# Minibinder mutations against a TNase-like protein

The binder covers a surface made of a leucine- and phenylalanine-rich helix near the target's N-terminus, together with strands, loops and a short helix from further along the chain. The target is a TNase-like domain-containing protein from Pseudomonadota, and the binder is a 73-residue helical miniprotein. All structures and binding effects here are model predictions, not experimental findings.

Target sequence: MGPKQKYPRQMLGFFSGLLGILLATTGMSSSAGCPCNYTPAKLIEVIAADTLLLQVANVEETVKVSGIRVPRLESHRVLGEAWCEAEGEKALQALDYARTLLMKASEISIDETERLASGDLLAVVYIDNVSFGQELLYKYLAIETDDTPNWCP

Starting binder: DEIEEYLKNLEAFMDMSLKERREFQEELFEELFSGTWSEEEFRSMFRKEMPKMDRLIRKLRKELKKEKEKRKR

Predicted starting complex, target first:
Amino acid sequence: MGPKQKYPRQMLGFFSGLLGILLATTGMSSSAGCPCNYTPAKLIEVIAADTLLLQVANVEETVKVSGIRVPRLESHRVLGEAWCEAEGEKALQALDYARTLLMKASEISIDETERLASGDLLAVVYIDNVSFGQELLYKYLAIETDDTPNWCP
Amino acid sequence: DEIEEYLKNLEAFMDMSLKERREFQEELFEELFSGTWSEEEFRSMFRKEMPKMDRLIRKLRKELKKEKEKRKR
């Protein structure tokens, strides 16, 4: 039985240990300055769970969330690709959750940006120091880019 | 039972709301890093490393579930 504080000490210790290992493998020093590598953004619209219209440096950008794939809304079906009602239902859940997260966030920012051939930005999206794409993954509303979609029976 | 305890902690982390994630970050900083790191240094490091950590957490949960099922047989 852990202590009665909000998070057990073992959980805190476990995550700090993993974090320490990651820092050692990247060579990051505890005495290094804080390079701020992210770009602030403002939410304009959530088009899909992985597709956001953001204002970045006073320019409206369509931003695709890096590293994930989401179930598709019926209106976003791709000719020749399988789609089913279960995928559409999951897409609505993912969209609703994405809107909730982004509307509740105090800060939105992007990093690791790449300009796609379409003109869209591909980026890691942060909300309040948390990866937005990872929140979808944790709630099973997205899969990693390399994984095979399993939205349909 | 070590596996079960680790799974419980991982799933609790994965199920956190946005508010809970902010609180967890604050508690982690205060309990384990504040003696060594400024808050800004911690936040910068946390942003940089947490996507890698998140991937590891999901992978670890998968492997521990697989091991737990193996031990039940």

Each candidate is built on, and compared with, the parent sequence, meaning the best design so far. Mutations always refer to the binder.

## L18F + E49H

L18F enlarges a hydrophobic side chain in helix 2, and E49H removes an acid from helix 3. The starting binder has no reliable placement on the target, so its contacts are unknown. With this pair, predicted binding holds about level. The placement stays uncertain, and the parent sequence is kept.

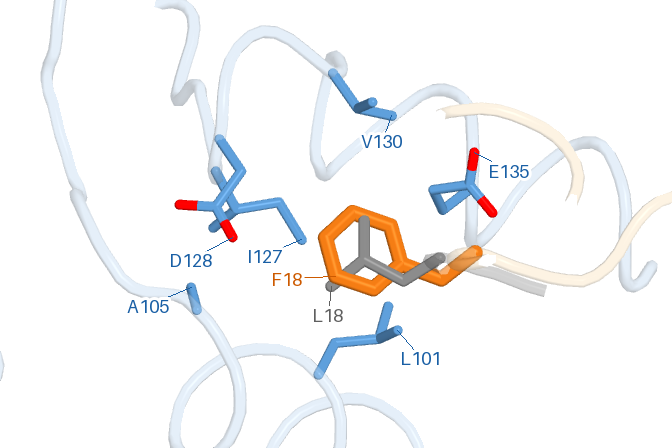
L18F near target L101, I127, V130 and E135, with the old side chain gray, the new one orange and target residues blue. The close-ups each come from a single predicted structure, whose polar contacts are dashed; only those that persist from model to model count as bonds in the text.

## A12T + R21P + E23D + R47H

These mutations span all three helices, at positions with no known contacts. Probably, they leave the binder holding the target less tightly. No dependable pose emerges, though proline at 21 may disturb helix 2.

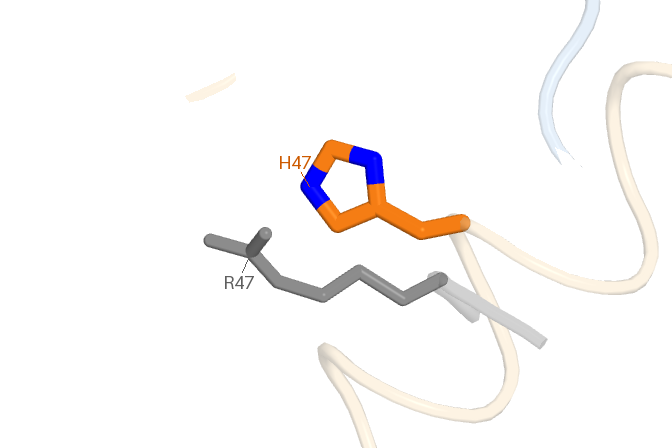
R47H, with the old binder overlaid on the new pose and no target residue close enough to draw.

## F13L + R21H + L32F + E41Q

This candidate exchanges hydrophobic residues at 13 and 32 and removes charges at 21 and 41, none with established partners. Under these mutations, predicted affinity moves downward. The complex remains too uncertain to show why.

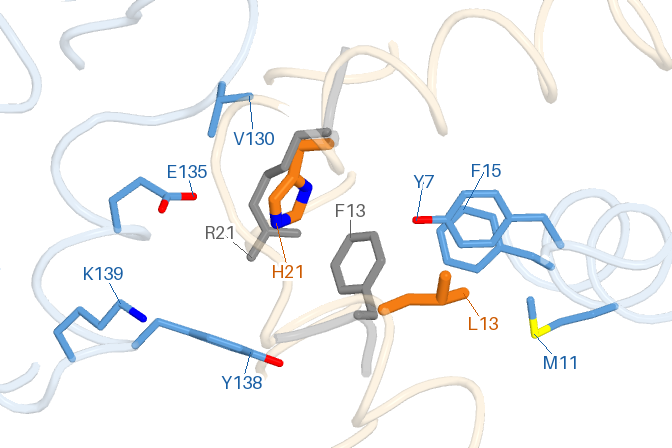
F13L and R21H with target Y7, M11, F15, E135 and Y138.

## E5W + R22A + E31R

Again without known contacts, one glutamate becomes aromatic, another reverses charge, and an arginine is trimmed to alanine. When introduced, the set is predicted to impair binding. There is no trustworthy interface to explain the loss.

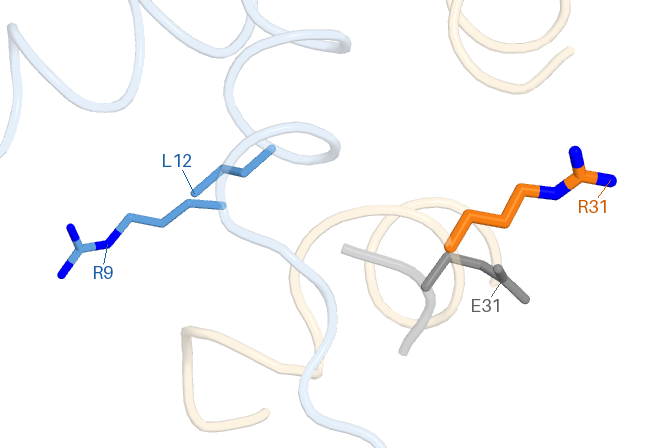
E31R near target R9 and L12.

## R21Q

R21Q alone neutralizes a helix 2 arginine whose partners are undefined. Here predicted binding worsens. The pose is still unresolved, but every candidate replacing R21 has lost ground, which suggests that its charge or reach is useful.

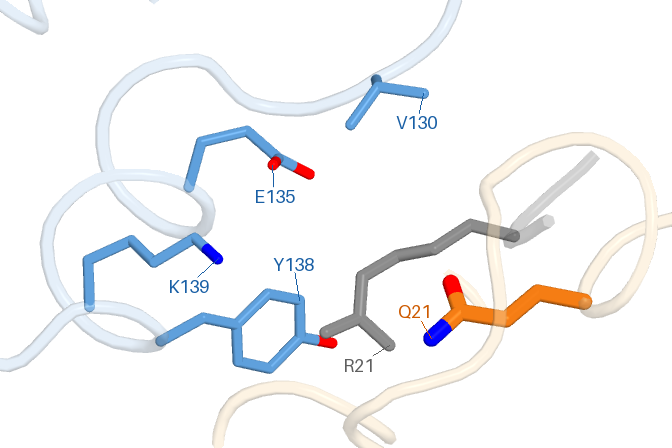
R21Q near target V130, E135, Y138 and K139.

## E20Y + S44L + M45L + R58H

These mutations remove two charges and add hydrophobic surface, at sites with no assigned contacts. They probably leave the binder attached less tightly. Without a settled pose, the cause is unclear.

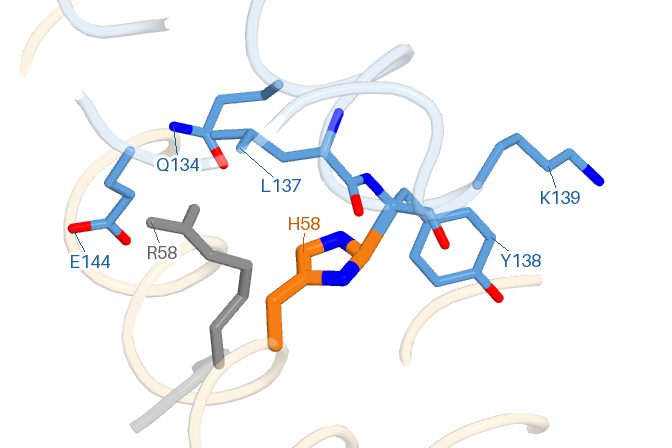
R58H near target Q134, L137, Y138 and E144.

## E5R + F24V + E27Q + L60F

Two acids are replaced, position 24 shrinks and position 60 grows, all with unknown partners. Computed affinity moves downward, and the binder again finds no convincing position.

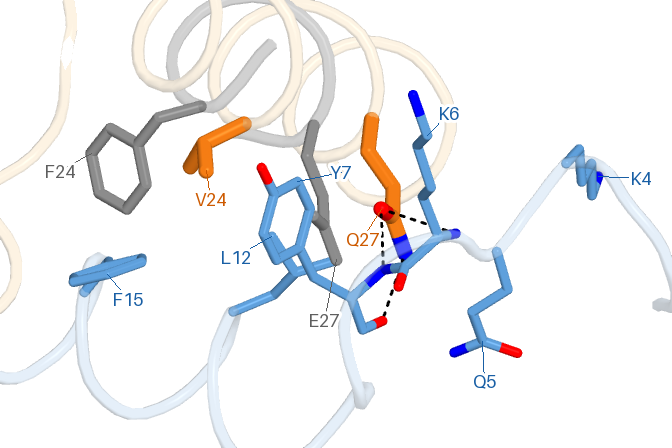
E27Q and F24V near target K6, Y7, L12 and F15, with the old binder overlaid on the new pose.

## F24Q + E41Y

This pair removes an aromatic ring from helix 2 and adds one to helix 3, where contacts are likewise undefined. It is predicted to impair binding. No reliable structure explains this, and the starting binder remains the parent sequence.

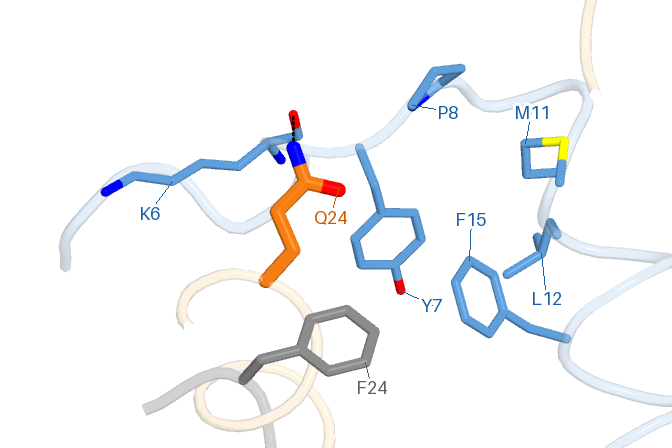
F24Q near target Y7, M11, L12 and F15.

## P51E + M53F

Both mutations lie in helix 3, replacing a proline and a methionine that have no established contacts. With this pair, predicted binding improves, and the candidate becomes the parent sequence.

A well-defined pose now appears. Binder F53 rests against target F15, L18, L19 and L22, a hydrophobic patch suited to an aromatic ring. Binder E51 hydrogen-bonds to target Y126, although it also sits near the like-charged target E112. Removing the proline may steady the helix, but the two contributions cannot be separated.

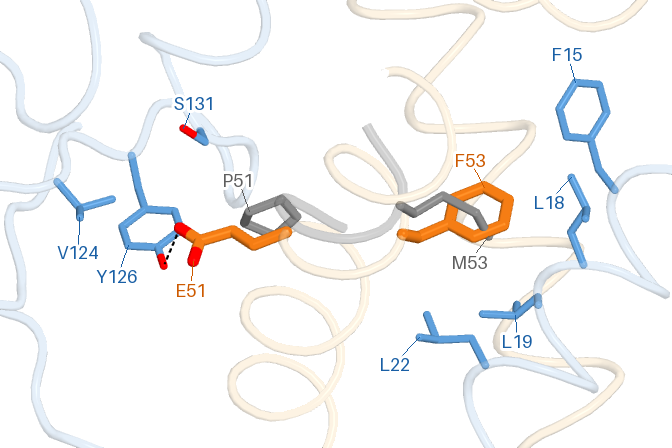
M53F and P51E with target F15, L18, L19, L22 and Y126.

## F24Y + R43Q + F53M

In the parent sequence, F24 contacts target Y7, M11, L12 and F15, R43 lies against target N129, and F53 covers the leucine-rich patch. Probably, these mutations leave the binder holding the target far less tightly. The defined pose disappears. Losing the ring at 53 is a plausible cause, as is adding a hydroxyl to the largely nonpolar site at 24.

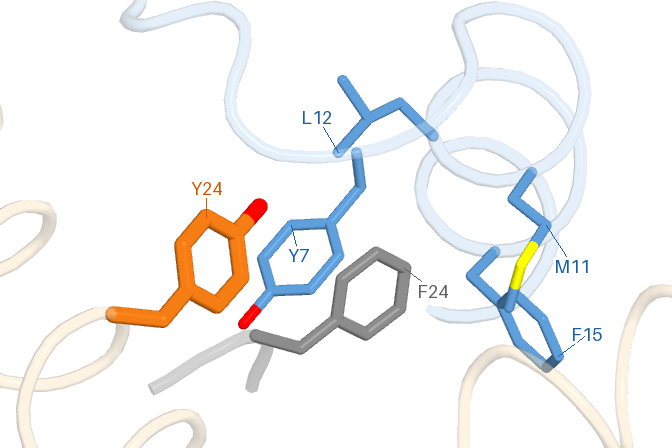
F24Y with target Y7, M11, L12 and F15, the variant overlaid on the earlier pose.

## M45R

M45R changes a helix 3 residue that rests on target M28. Under this mutation, predicted affinity moves upward, and it is carried forward.

R45 only grazes target G33, C34 and P35, while binder F42 takes over the contact with target M28. Binder E51 is no longer close to target E112, though binder M16 and R22 lose some packing. The gain may come from this rearrangement, since the arginine's own contacts explain little.

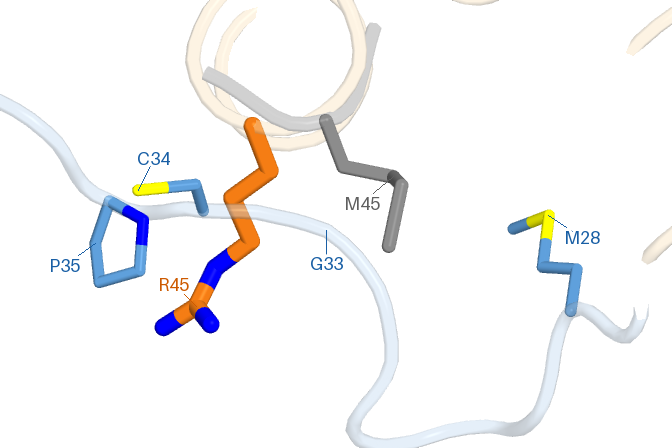
M45R near target M28, G33, C34 and P35.

## R22S + F24M + W37L

R22 lightly brushes target D128 and V130, F24 occupies the site around target M11 and F15, and loop residue W37 leans on target S30. Together, the mutations are predicted to impair binding severely. The pose becomes unreliable. All three side chains get smaller, which may remove too much packing, but none can be singled out.

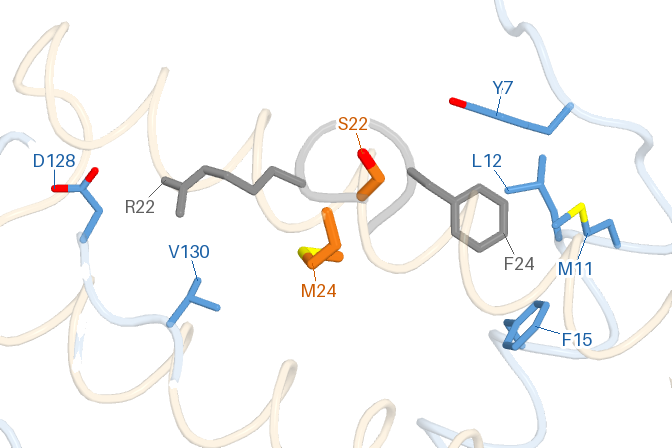
F24M and R22S with target Y7, M11, F15, D128 and V130, the variant overlaid on the earlier pose.

## N9E + L10E + F33T + R47H

N9 touches target M11 and F14, L10 contacts target F14 and F15, and F33 skims target L23. R47 lies on target Y38 and Y126 and hydrogen-bonds to target S109 and N129. With these mutations, predicted binding worsens sharply. No clear pose survives, possibly because two carboxylates now face a hydrophobic stretch of the target helix.

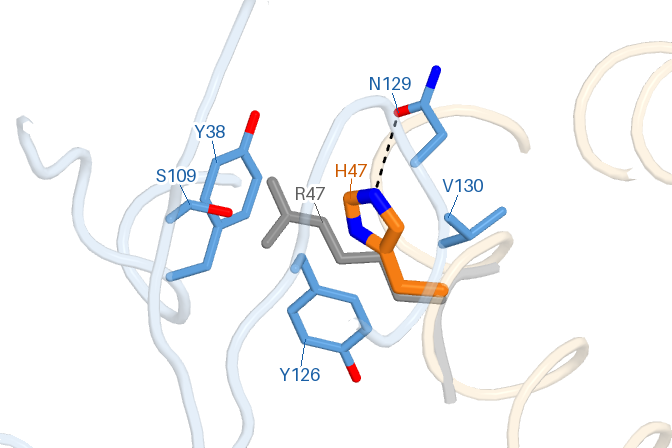
R47H near target Y38, S109, Y126 and N129.

## L18M + F24M + L32Q + R47P

L18 contacts target L101, V130 and E135, and L32 touches target L19. F24 sits by target M11 and F15, while R47 meets target Y38, S109, Y126 and N129. The set probably leaves the binder gripping the target more tightly, and it enters the parent sequence.

M18 additionally reaches target I127, and Q32 extends to target L23. M24 keeps the phenylalanine's partners, so methionine there is unlikely to explain the earlier loss by itself. P47 gives up the arginine's hydrogen bonds but packs against target Y38, Y126 and N129. Nearby, binder S44 gains a backbone hydrogen bond with target Y38, and binder K48 meets target C36. Better overall fit may outweigh the lost bonds and the packing that binder F42 and E49 give up.

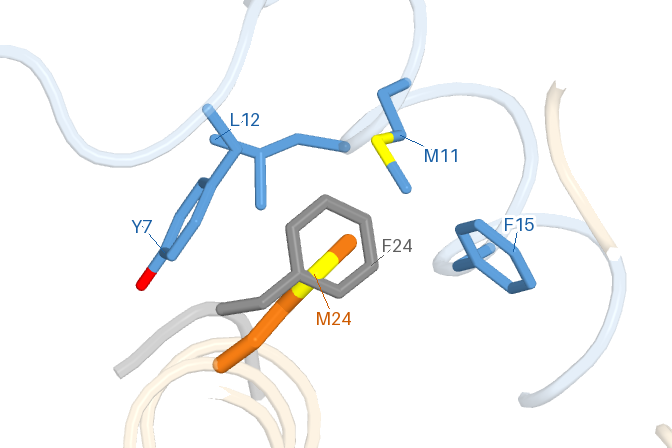
F24M with target Y7, M11, L12 and F15.

## N9M + K52E + I57V

N9 now lies against target F14 and F15, K52 against target L22, and I57 against target F15. Under these mutations, computed affinity moves upward, and all three are retained.

M9 contacts target Q10, M11 and F14, plausibly a better setting for methionine than for a polar amide. E52 and V57 keep their predecessors' partners. Binder E49 regains target L23, while binder K62 loses a salt bridge to target D147. No single mutation can be credited.

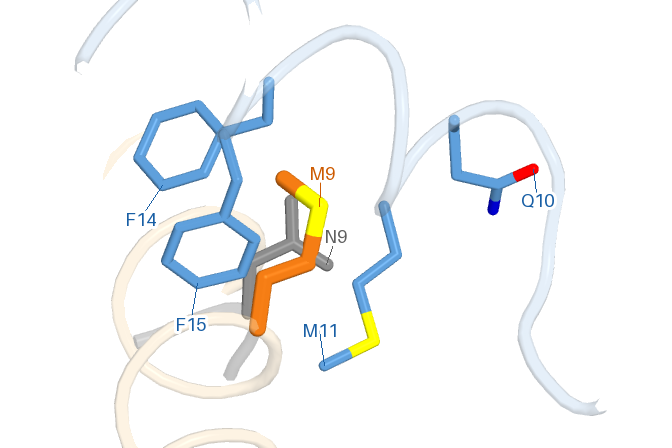
N9M near target Q10, M11, F14 and F15.

## L10I + Q32E + R58Q

L10 rests on target F14 and F15. Q32 hydrogen-bonds to the target S16 backbone and touches target L19 and L23. R58 forms a salt bridge with target E144, hydrogen-bonds to target Q134 and lies along target L137 and Y138.

When introduced, these mutations greatly impair predicted binding, leaving no dependable pose. Glutamine at 58 cannot keep the salt bridge, and glutamate at 32 puts a charge beside leucines. Either could contribute.

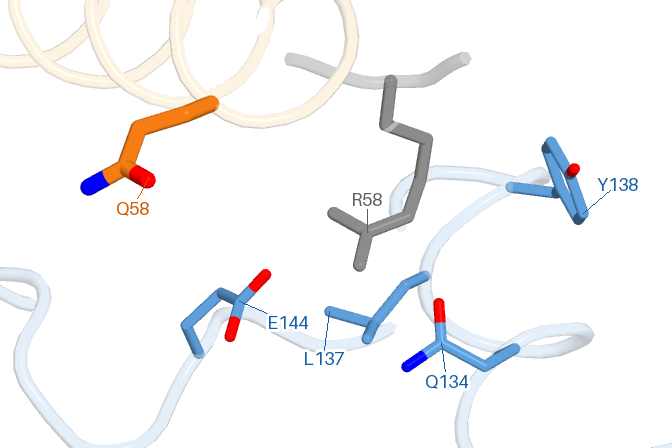
R58Q with target Q134, L137, Y138 and E144, the variant overlaid on the earlier pose.

## M9Y + K48E + E51W + K62Q

M9 contacts target Q10, M11 and F14, and K62 is only just within reach of target D147. K48 forms salt bridges with target D111 and E112. E51, again near target E112, hydrogen-bonds to target Y126 and touches target S131 and Q134.

Here predicted binding worsens greatly, and the placement becomes uncertain. Charge reversal at 48 probably turns attraction into repulsion, and the bulky rings at 9 and 51 may fit poorly.

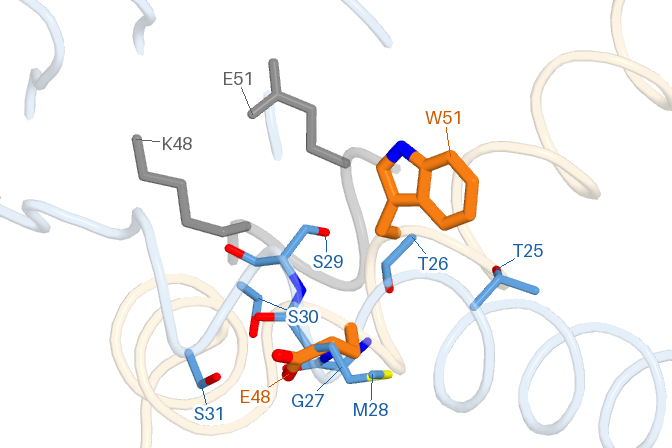
E51W and K48E with target residues T25 to S31, the variant overlaid on the earlier pose.

## The resulting design

The best design is the parent sequence reached with N9M + K52E + I57V. It also carries L18M + F24M + L32Q + M45R + R47P + P51E + M53F. It has a well-defined modelled interface and is predicted to bind far better than the starting binder.

Final binder: DEIEEYLKMLEAFMDMSMKERREMQEELFEEQFSGTWSEEEFRSRFPKEMEEFDRLVRKLRKELKKEKEKRKR

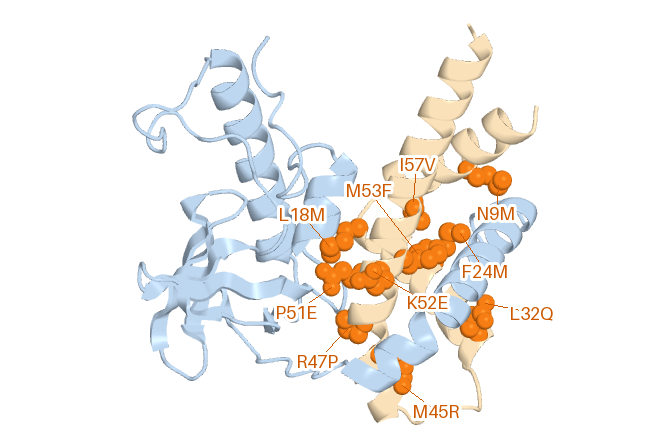
The final complex, with the target pale blue, the binder pale orange and side chains that differ from the start as orange spheres.

## What the target wants

The predictions favor hydrophobic coverage of the target's N-terminal helix. Binder F53 covers target F15, L18, L19 and L22, while binder M9, L10, F13 and M24 gather around target M11, F14 and F15. Methionine or phenylalanine fits at 24. On the neighboring surface, binder M18 reaches target L101, I127 and V130, and binder P47 meets target Y38 and Y126.

They also favor positive side chains opposite the target's acids: binder R21 with target E135, K48 with target D111 and E112, and R58 with target E144. Hydrogen bonds from binder Q32 to the target S16 backbone and from binder E51 to target Y126 add polar anchors.

The changes to avoid are acids at binder positions 9, 10, 32 and 48, loss of the arginines at 21 and 58, and loss of the ring at 53. Of these, only a mutation at 21 is tested alone, so the rest are inferences from grouped mutations.